Client: Which surface of the target, the arsenical resistance operon repressor, does this 93-residue minibinder cover?

The target sequence is: MREPLNATSAIEMAARFKALADPVRLQLLSSVASHAGGEACVCDISARVEVSQPTISHHLKVLRDAGLLTSQRRASWVYYAVVPAALNALSTLLSVQADTAPTAGAPA

The starting binder is: SQERRRRIRTLRKAFRLLRRLRRMMREGKAEGLGSEEVRAANAAKYRELRAAGRAARRNRSLDAAKQALTSLRWLRTQVKEANGIPADADDDD

Backbone model:
Amino acid sequence: MREPLNATSAIEMAARFKALADPVRLQLLSSVASHAGGEACVCDISARVEVSQPTISHHLKVLRDAGLLTSQRRASWVYYAVVPAALNALSTLLSVQADTAPTAGAPA
Amino acid sequence: SQERRRRIRTLRKAFRLLRRLRRMMREGKAEGLGSEEVRAANAAKYRELRAAGRAARRNRSLDAAKQALTSLRWLRTQVKEANGIPADADDDD
Repeated sequence: MREPLNATSAIEMAARFKALADPVRLQLLSSVASHAGGEACVCDISARVEVSQPTISHHLKVLRDAGLLTSQRRASWVYYAVVPAALNALSTLLSVQADTAPTAGAPA
Repeated sequence: SQERRRRIRTLRKAFRLLRRLRRMMREGKAEGLGSEEVRAANAAKYRELRAAGRAARRNRSLDAAKQALTSLRWLRTQVKEANGIPADADDDD
């Protein structure tokens, strides 16, 4: 049985959902997640996203600040990686467990 | 067709940028700009993107040409940074 979110967790989760509420940021997150190991350099992440470089950098920063990506500089390139625990936490929050729901075992 | 014209125009931009990137990287090396590690990483990415551009031309793919050009513009930003050139210095496509 899951515990309800506490106030601190609710603040963190809300910030993550706010960061995801943008079509470009969803494309970028999806792009990072689609690369091997869940990481890629900015040039590979943005190859299919038709917005300016400053706009890409801004969106990646928003995702990182929300804890959905990490970044690391390797030589001249910045690499971004998804944070699987953060994504899993969001997925868990949104899931409905059929065995615990009052009407889950009843046919509609 | 308009898609074919866009493809040809995109490929021209990509190969022009490849030539300019090679020149910028040679100049930076001659001036001792950036670290050897940075120059090696940029050179490796240059070769990768050159191959992607050649593949896009060979396969007549507008999408692959656009992707290669976008990635080359990011490499241009990295090479400018390595050479101490402001990223907003205007470079035509």

Consultant: It covers a patch formed by the target's helical residues V42, C43, D44, S46, A47, Q53 and I56, strand residue W77, and loop residues including R48, E50, A75 and S76. The binder meets it with its second and third helices. The structures and outcomes here are all computed, with no affinity measurements behind them.

Client: Is it true that E37->D/S71->D in the binder would impair predicted recognition?

Consultant: True, and severely. Binder E37, on helix 2, rests against target A75, while S71, on helix 3, hydrogen bonds to the backbone of target C43. The variant has no reliable pose. A carboxylate at 71 may be unwelcome so near target D44, but the two mutations cannot be separated.

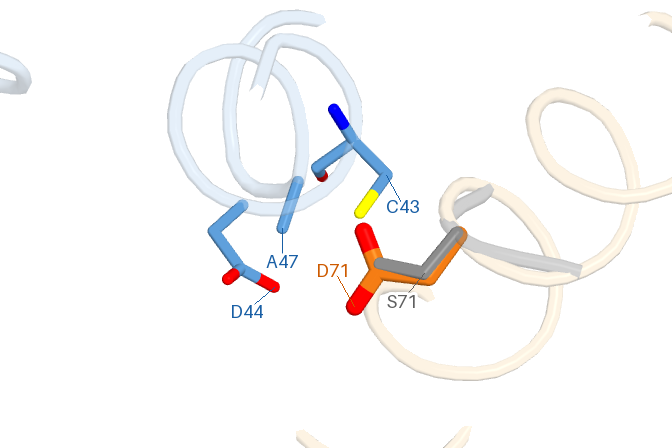
S71->D near target C43, D44 and A47, overlaid on the earlier pose, with the old side chain gray, the new one orange and target residues blue. In every panel, a dashed line is a polar contact in that particular model; the text goes by what most predictions agree on, which may be fewer bonds.

Client: Does N42->D/K45->V make a better or a worse binder?

Consultant: A far worse one is predicted, with no dependable placement. On helix 2, N42 hydrogen bonds to target S76, and K45 lies against target C43 and W77 while forming a salt bridge with D44. Removing that positive charge and adding a negative one nearby plausibly suits this acidic spot poorly.

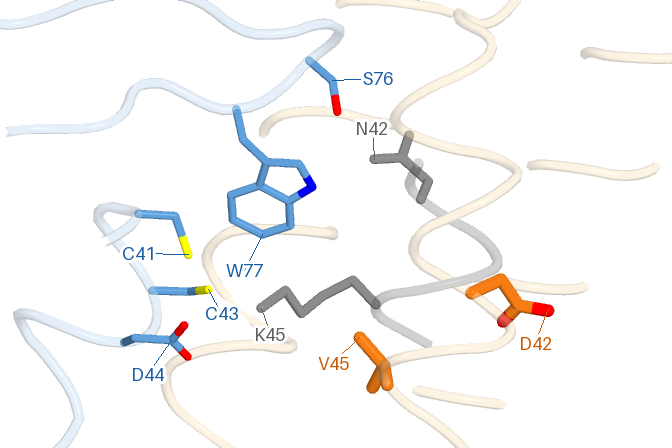
N42->D/K45->V overlaid on the earlier pose, with target C43, D44, S76 and W77.

Client: Does N42->L/E81->Q strengthen the modelled hold on the target?

Consultant: No, predicted binding gets much weaker, and the pose becomes uncertain. Leucine cannot make the hydrogen bond from binder N42 to target S76, and glutamine lacks the charge that pairs E81, on helix 3, with the target's R73. Either loss could matter.

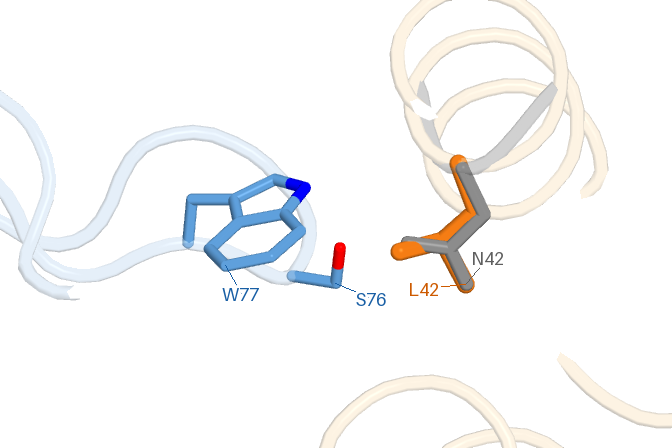
N42->L overlaid on the earlier pose, beside target S76 and W77.

Client: Does S71->V alone push affinity up or down?

Consultant: Sharply down, in the prediction. Valine has no hydroxyl for the bond to the target's C43 backbone, and no convincing pose emerges. The starting design may depend on that bond to settle helix 3.

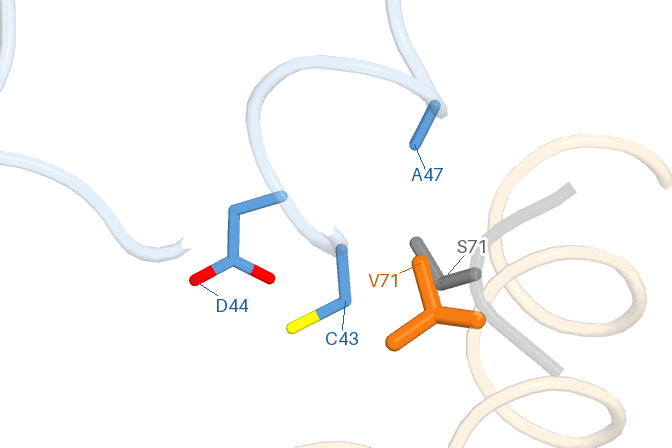
S71->V beside target C43, D44 and A47.

Client: Suppose I say E48->R would impair recognition. Is that true?

Consultant: True, the computed loss is large. Binder E48, on helix 2, sits close to the like-charged target D44, so arginine looks attractive on paper. Yet the variant cannot be placed with confidence, and the contacts do not explain why. The starting design remains the best so far.

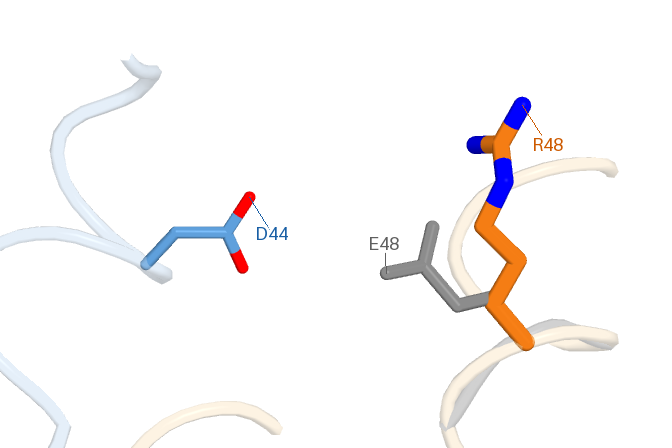
E48->R overlaid on the earlier pose, near target D44.

Client: How would you assess V38->D/Q67->A, better or worse?

Consultant: Better, by prediction. On helix 2, V38 leans on target A75 and S76; aspartate stays against S76 and adds a hydrogen bond to its backbone, a natural partner for a short carboxylate. On helix 3, alanine keeps the packing of Q67 against target A47 and R48, and binder D63 gains a salt bridge with R48, perhaps because there is more room. Neither mutation can take sole credit, and both carry forward in the best design so far.

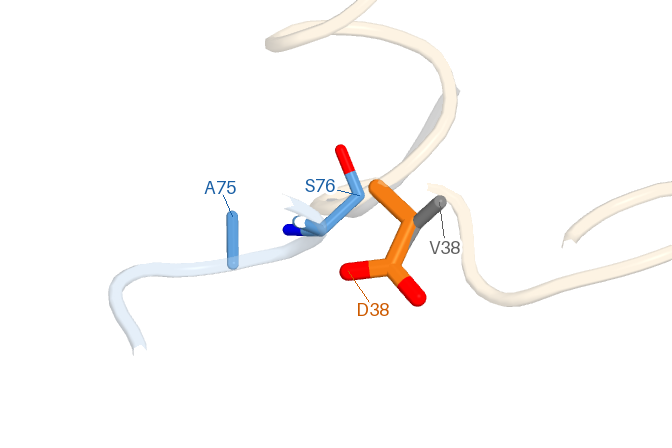
V38->D beside target A75 and S76.

Client: Does E48->S tighten that design's predicted grip?

Consultant: No, predicted binding stays roughly where it is. Serine removes the like-charge pairing with target D44 and makes no lasting contact, while the bridge from binder D63 to target R48 disappears. The effects may cancel, or both may be minor. E48 stays.

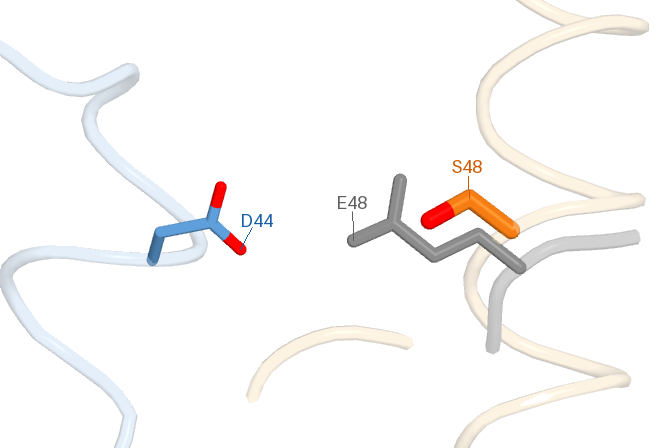
E48->S near target D44.

Client: Which way does Q78->S move affinity?

Consultant: Up, according to the modelling. Binder Q78, on helix 3, packs against target W77. Serine preserves that contact and adds a hydrogen bond to target S76, so a small polar side chain seems to fit this corner well. S78 joins the best design so far.

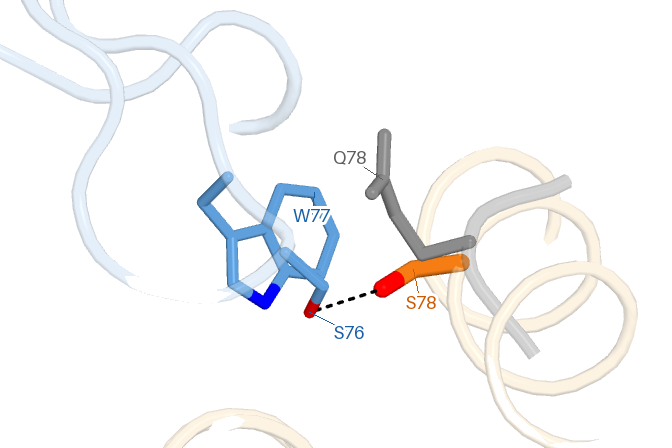
Q78->S beside target S76 and W77.

Client: True or false: W74->Y/S78->Q would impair recognition?

Consultant: True, it is predicted to suffer badly. Binder W74, on helix 3, touches target V42, C43, Q53, I56 and W77 and hydrogen bonds to S46. The smaller tyrosine probably cannot fill that site in the same way, and the variant has no trustworthy pose. It also undoes the favorable serine at 78, so tyrosine's share of the damage is unknown.

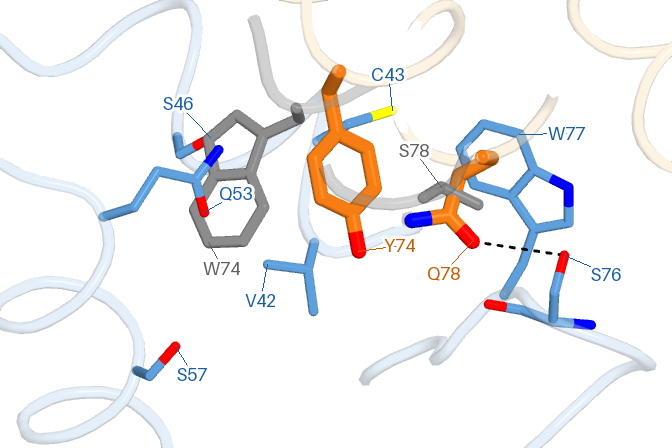
W74->Y/S78->Q among target V42, C43, S46, Q53, S76 and W77.

Client: Is the binder better or worse with D38->H?

Consultant: Much worse, as computed. Histidine still touches and hydrogen bonds to target S76, but aspartate's bond to the backbone is gone. Two other hydrogen bonds go too, from binder N42 to target W77 and from binder S78 to target S76. The bulkier ring may unsettle the polar network around this loop.

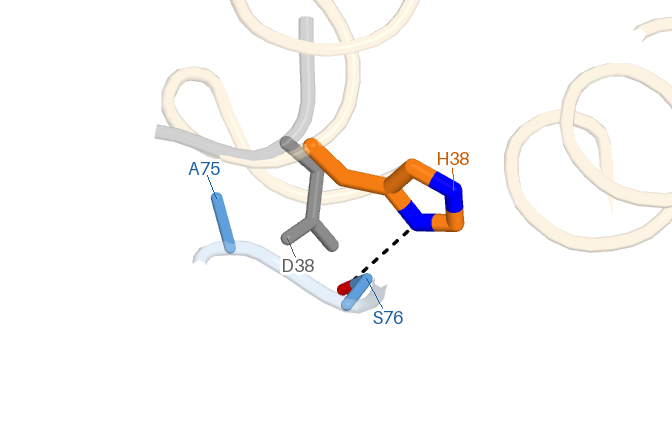
D38->H beside target A75 and S76.

Client: Does S71->F/S78->M strengthen the modelled interaction?

Consultant: No, predicted binding falls steeply, leaving no credible pose. The binder's two serines hydrogen bond to the target's C43 backbone and to S76. Both replacements give up a hydroxyl and add considerable bulk, which probably crowds helix 3 away from the target.

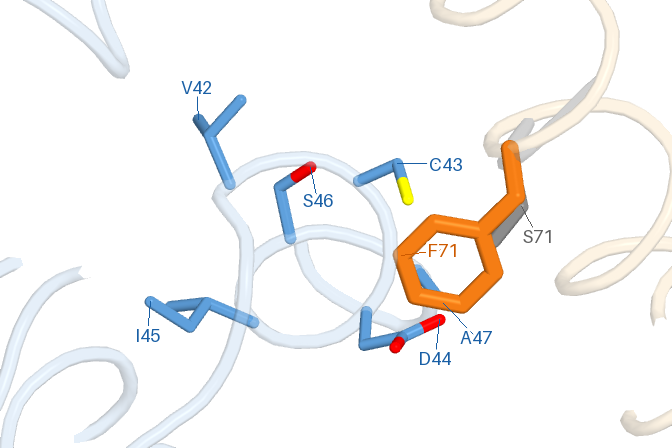
S71->F overlaid on the earlier pose, with target V42, C43, D44, S46 and A47.

Client: What is your view of R6->Q, affinity up or down?

Consultant: Neither, the predictions suggest. Position 6 lies on the binder's first helix, where neither arginine nor glutamine keeps any contact with the target. The mutation is not carried forward.

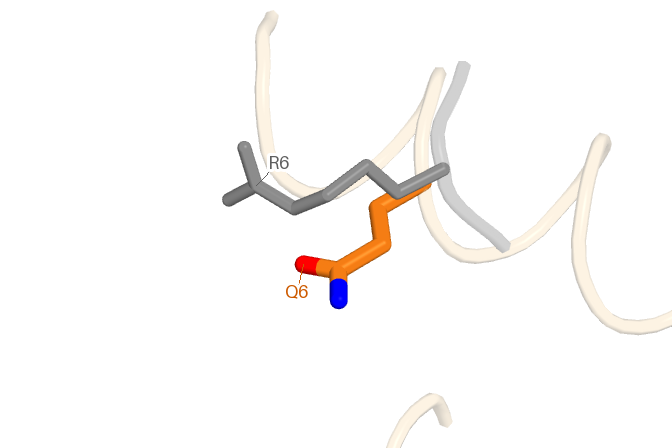
R6->Q, with no target residue close enough to be drawn.

Client: Would it be true to say A67->Q/L69->Y impairs recognition?

Consultant: True, and by a wide predicted margin. Glutamine at binder position 67 touches target A47 and R48 just as alanine does, and its helix 3 neighbor at 69 has no stable target contact as leucine or tyrosine. The contacts leave this result unexplained.

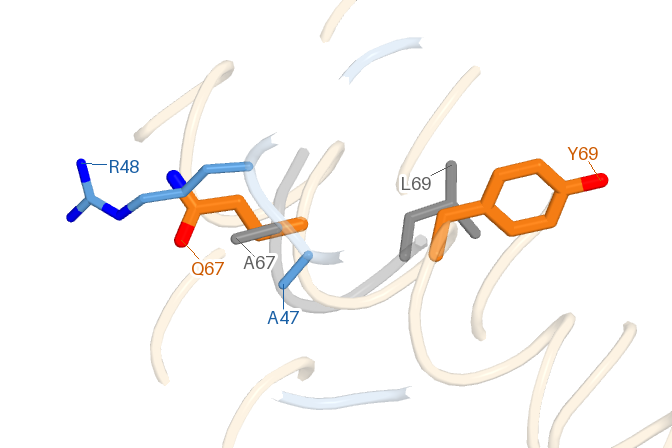
A67->Q/L69->Y with target A47 and R48.

Client: Does S71->V, now made in the best design so far, give a better or a worse binder?

Consultant: A better one, the modelling says. Valine trades the hydrogen bond to the target's C43 backbone for packing against C43 and A47, small side chains that suit a compact nonpolar partner. The design improves even though binder N42 loses its bond to target W77, and V71 is kept.

The same mutation is very damaging in the starting design. The difference is that D38, A67 and S78 are now present, and they may steady the pose enough to make the serine's bond dispensable.

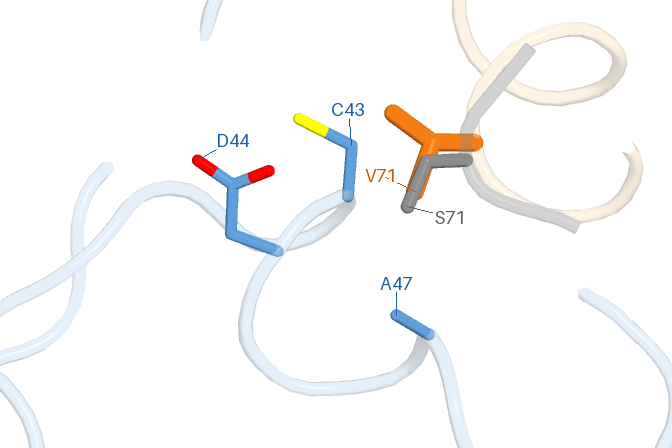
S71->V with target C43, D44 and A47.

Client: Does A82->L/D88->N firm up the predicted hold?

Consultant: Yes, predicted binding strengthens. Neither binder position, 82 on helix 3 or 88 in a loop, has a persistent target contact before or after. Elsewhere, binder N42 regains its hydrogen bond to target W77, and binder S78 loses its bond to S76. The gain seems indirect, and the contacts do not settle its cause. Both mutations enter the best design so far.

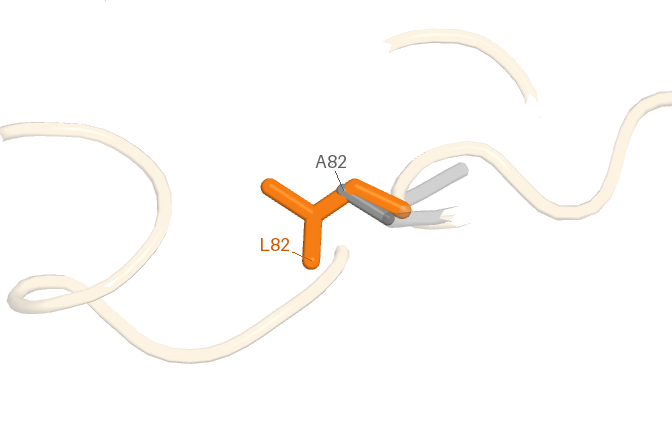
A82->L, with no target residue near enough to be shown.

Client: Does V71->L/S78->V raise or lower affinity?

Consultant: It lowers expected affinity greatly, and no clear pose remains. Binder V71 fits against target C43 and A47, and S78 against target W77. Both replacements are larger, so crowding is a reasonable guess, though it could arise at either position.

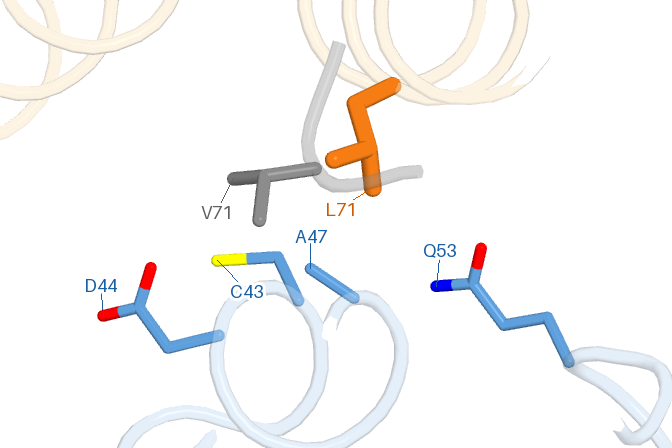
V71->L beside target C43, D44, A47 and Q53.

Client: Is the claim that E48->F/R73->Q would impair recognition true?

Consultant: True, the predicted impairment is severe, with the placement again uncertain. Phenylalanine removes binder E48's charge near target D44 but puts a large nonpolar ring by that acid. Binder R73, on helix 3, hydrogen bonds to target Q53 through its backbone, which glutamine could in principle also do. The contacts do not single out a cause.

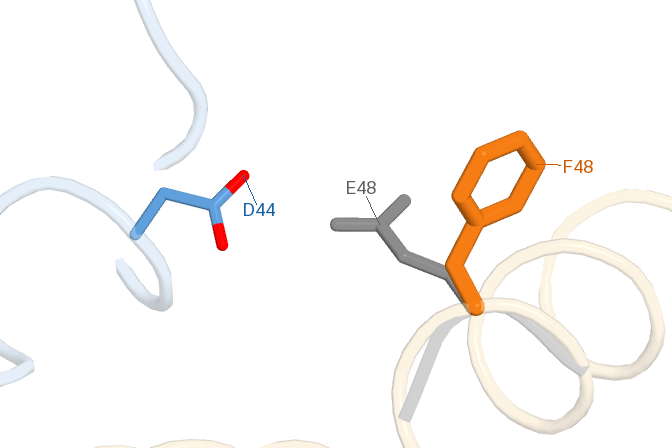
E48->F overlaid on the earlier pose, near target D44.

Client: Which design comes out best overall?

Consultant: The one carrying V38->D/Q67->A/S71->V/Q78->S/A82->L/D88->N. It is predicted to be far better than the start, with a confidently modelled interface.

Its sequence is: SQERRRRIRTLRKAFRLLRRLRRMMREGKAEGLGSEEDRAANAAKYRELRAAGRAARRNRSLDAAKAALTVLRWLRTSVKELNGIPANADDDD

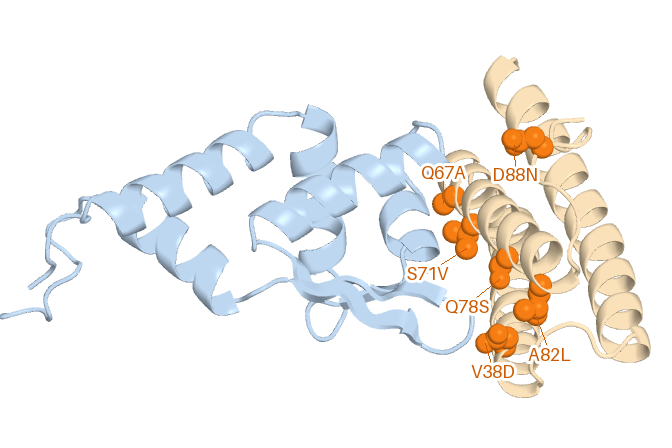
The whole final complex, with the target pale blue, the binder pale orange and the side chains that differ from the start as orange spheres.

Client: What does this target want from a binder?

Consultant: The predictions favor tryptophan at binder position 74, reaching target V42, C43, S46, Q53, I56 and W77, with compact side chains along the same helix. These are alanine at 67 against target A47 and R48, serine at 78 against W77, and valine at 71 against C43 and A47, the last only once the surrounding mutations are in place. Binder T70 and L75 add packing, and R73 and T77 hydrogen bond to target Q53.

Around that core, they favor aspartate at binder position 38 for the target's S76 backbone and asparagine at 42 for S76 and W77. The binder's K45, D63 and K66 supply opposite charges for target D44, R48 and E50. L82 and N88 help as a pair without steadily touching the target.

The predictions disfavor histidine at 38, arginine at 48 in the starting design, and combinations that put larger side chains at 71 and 78 or replace N42, K45 or W74. Those combinations leave each residue's role uncertain, and position 71 shows that a mutation needs judging in the design that will carry it.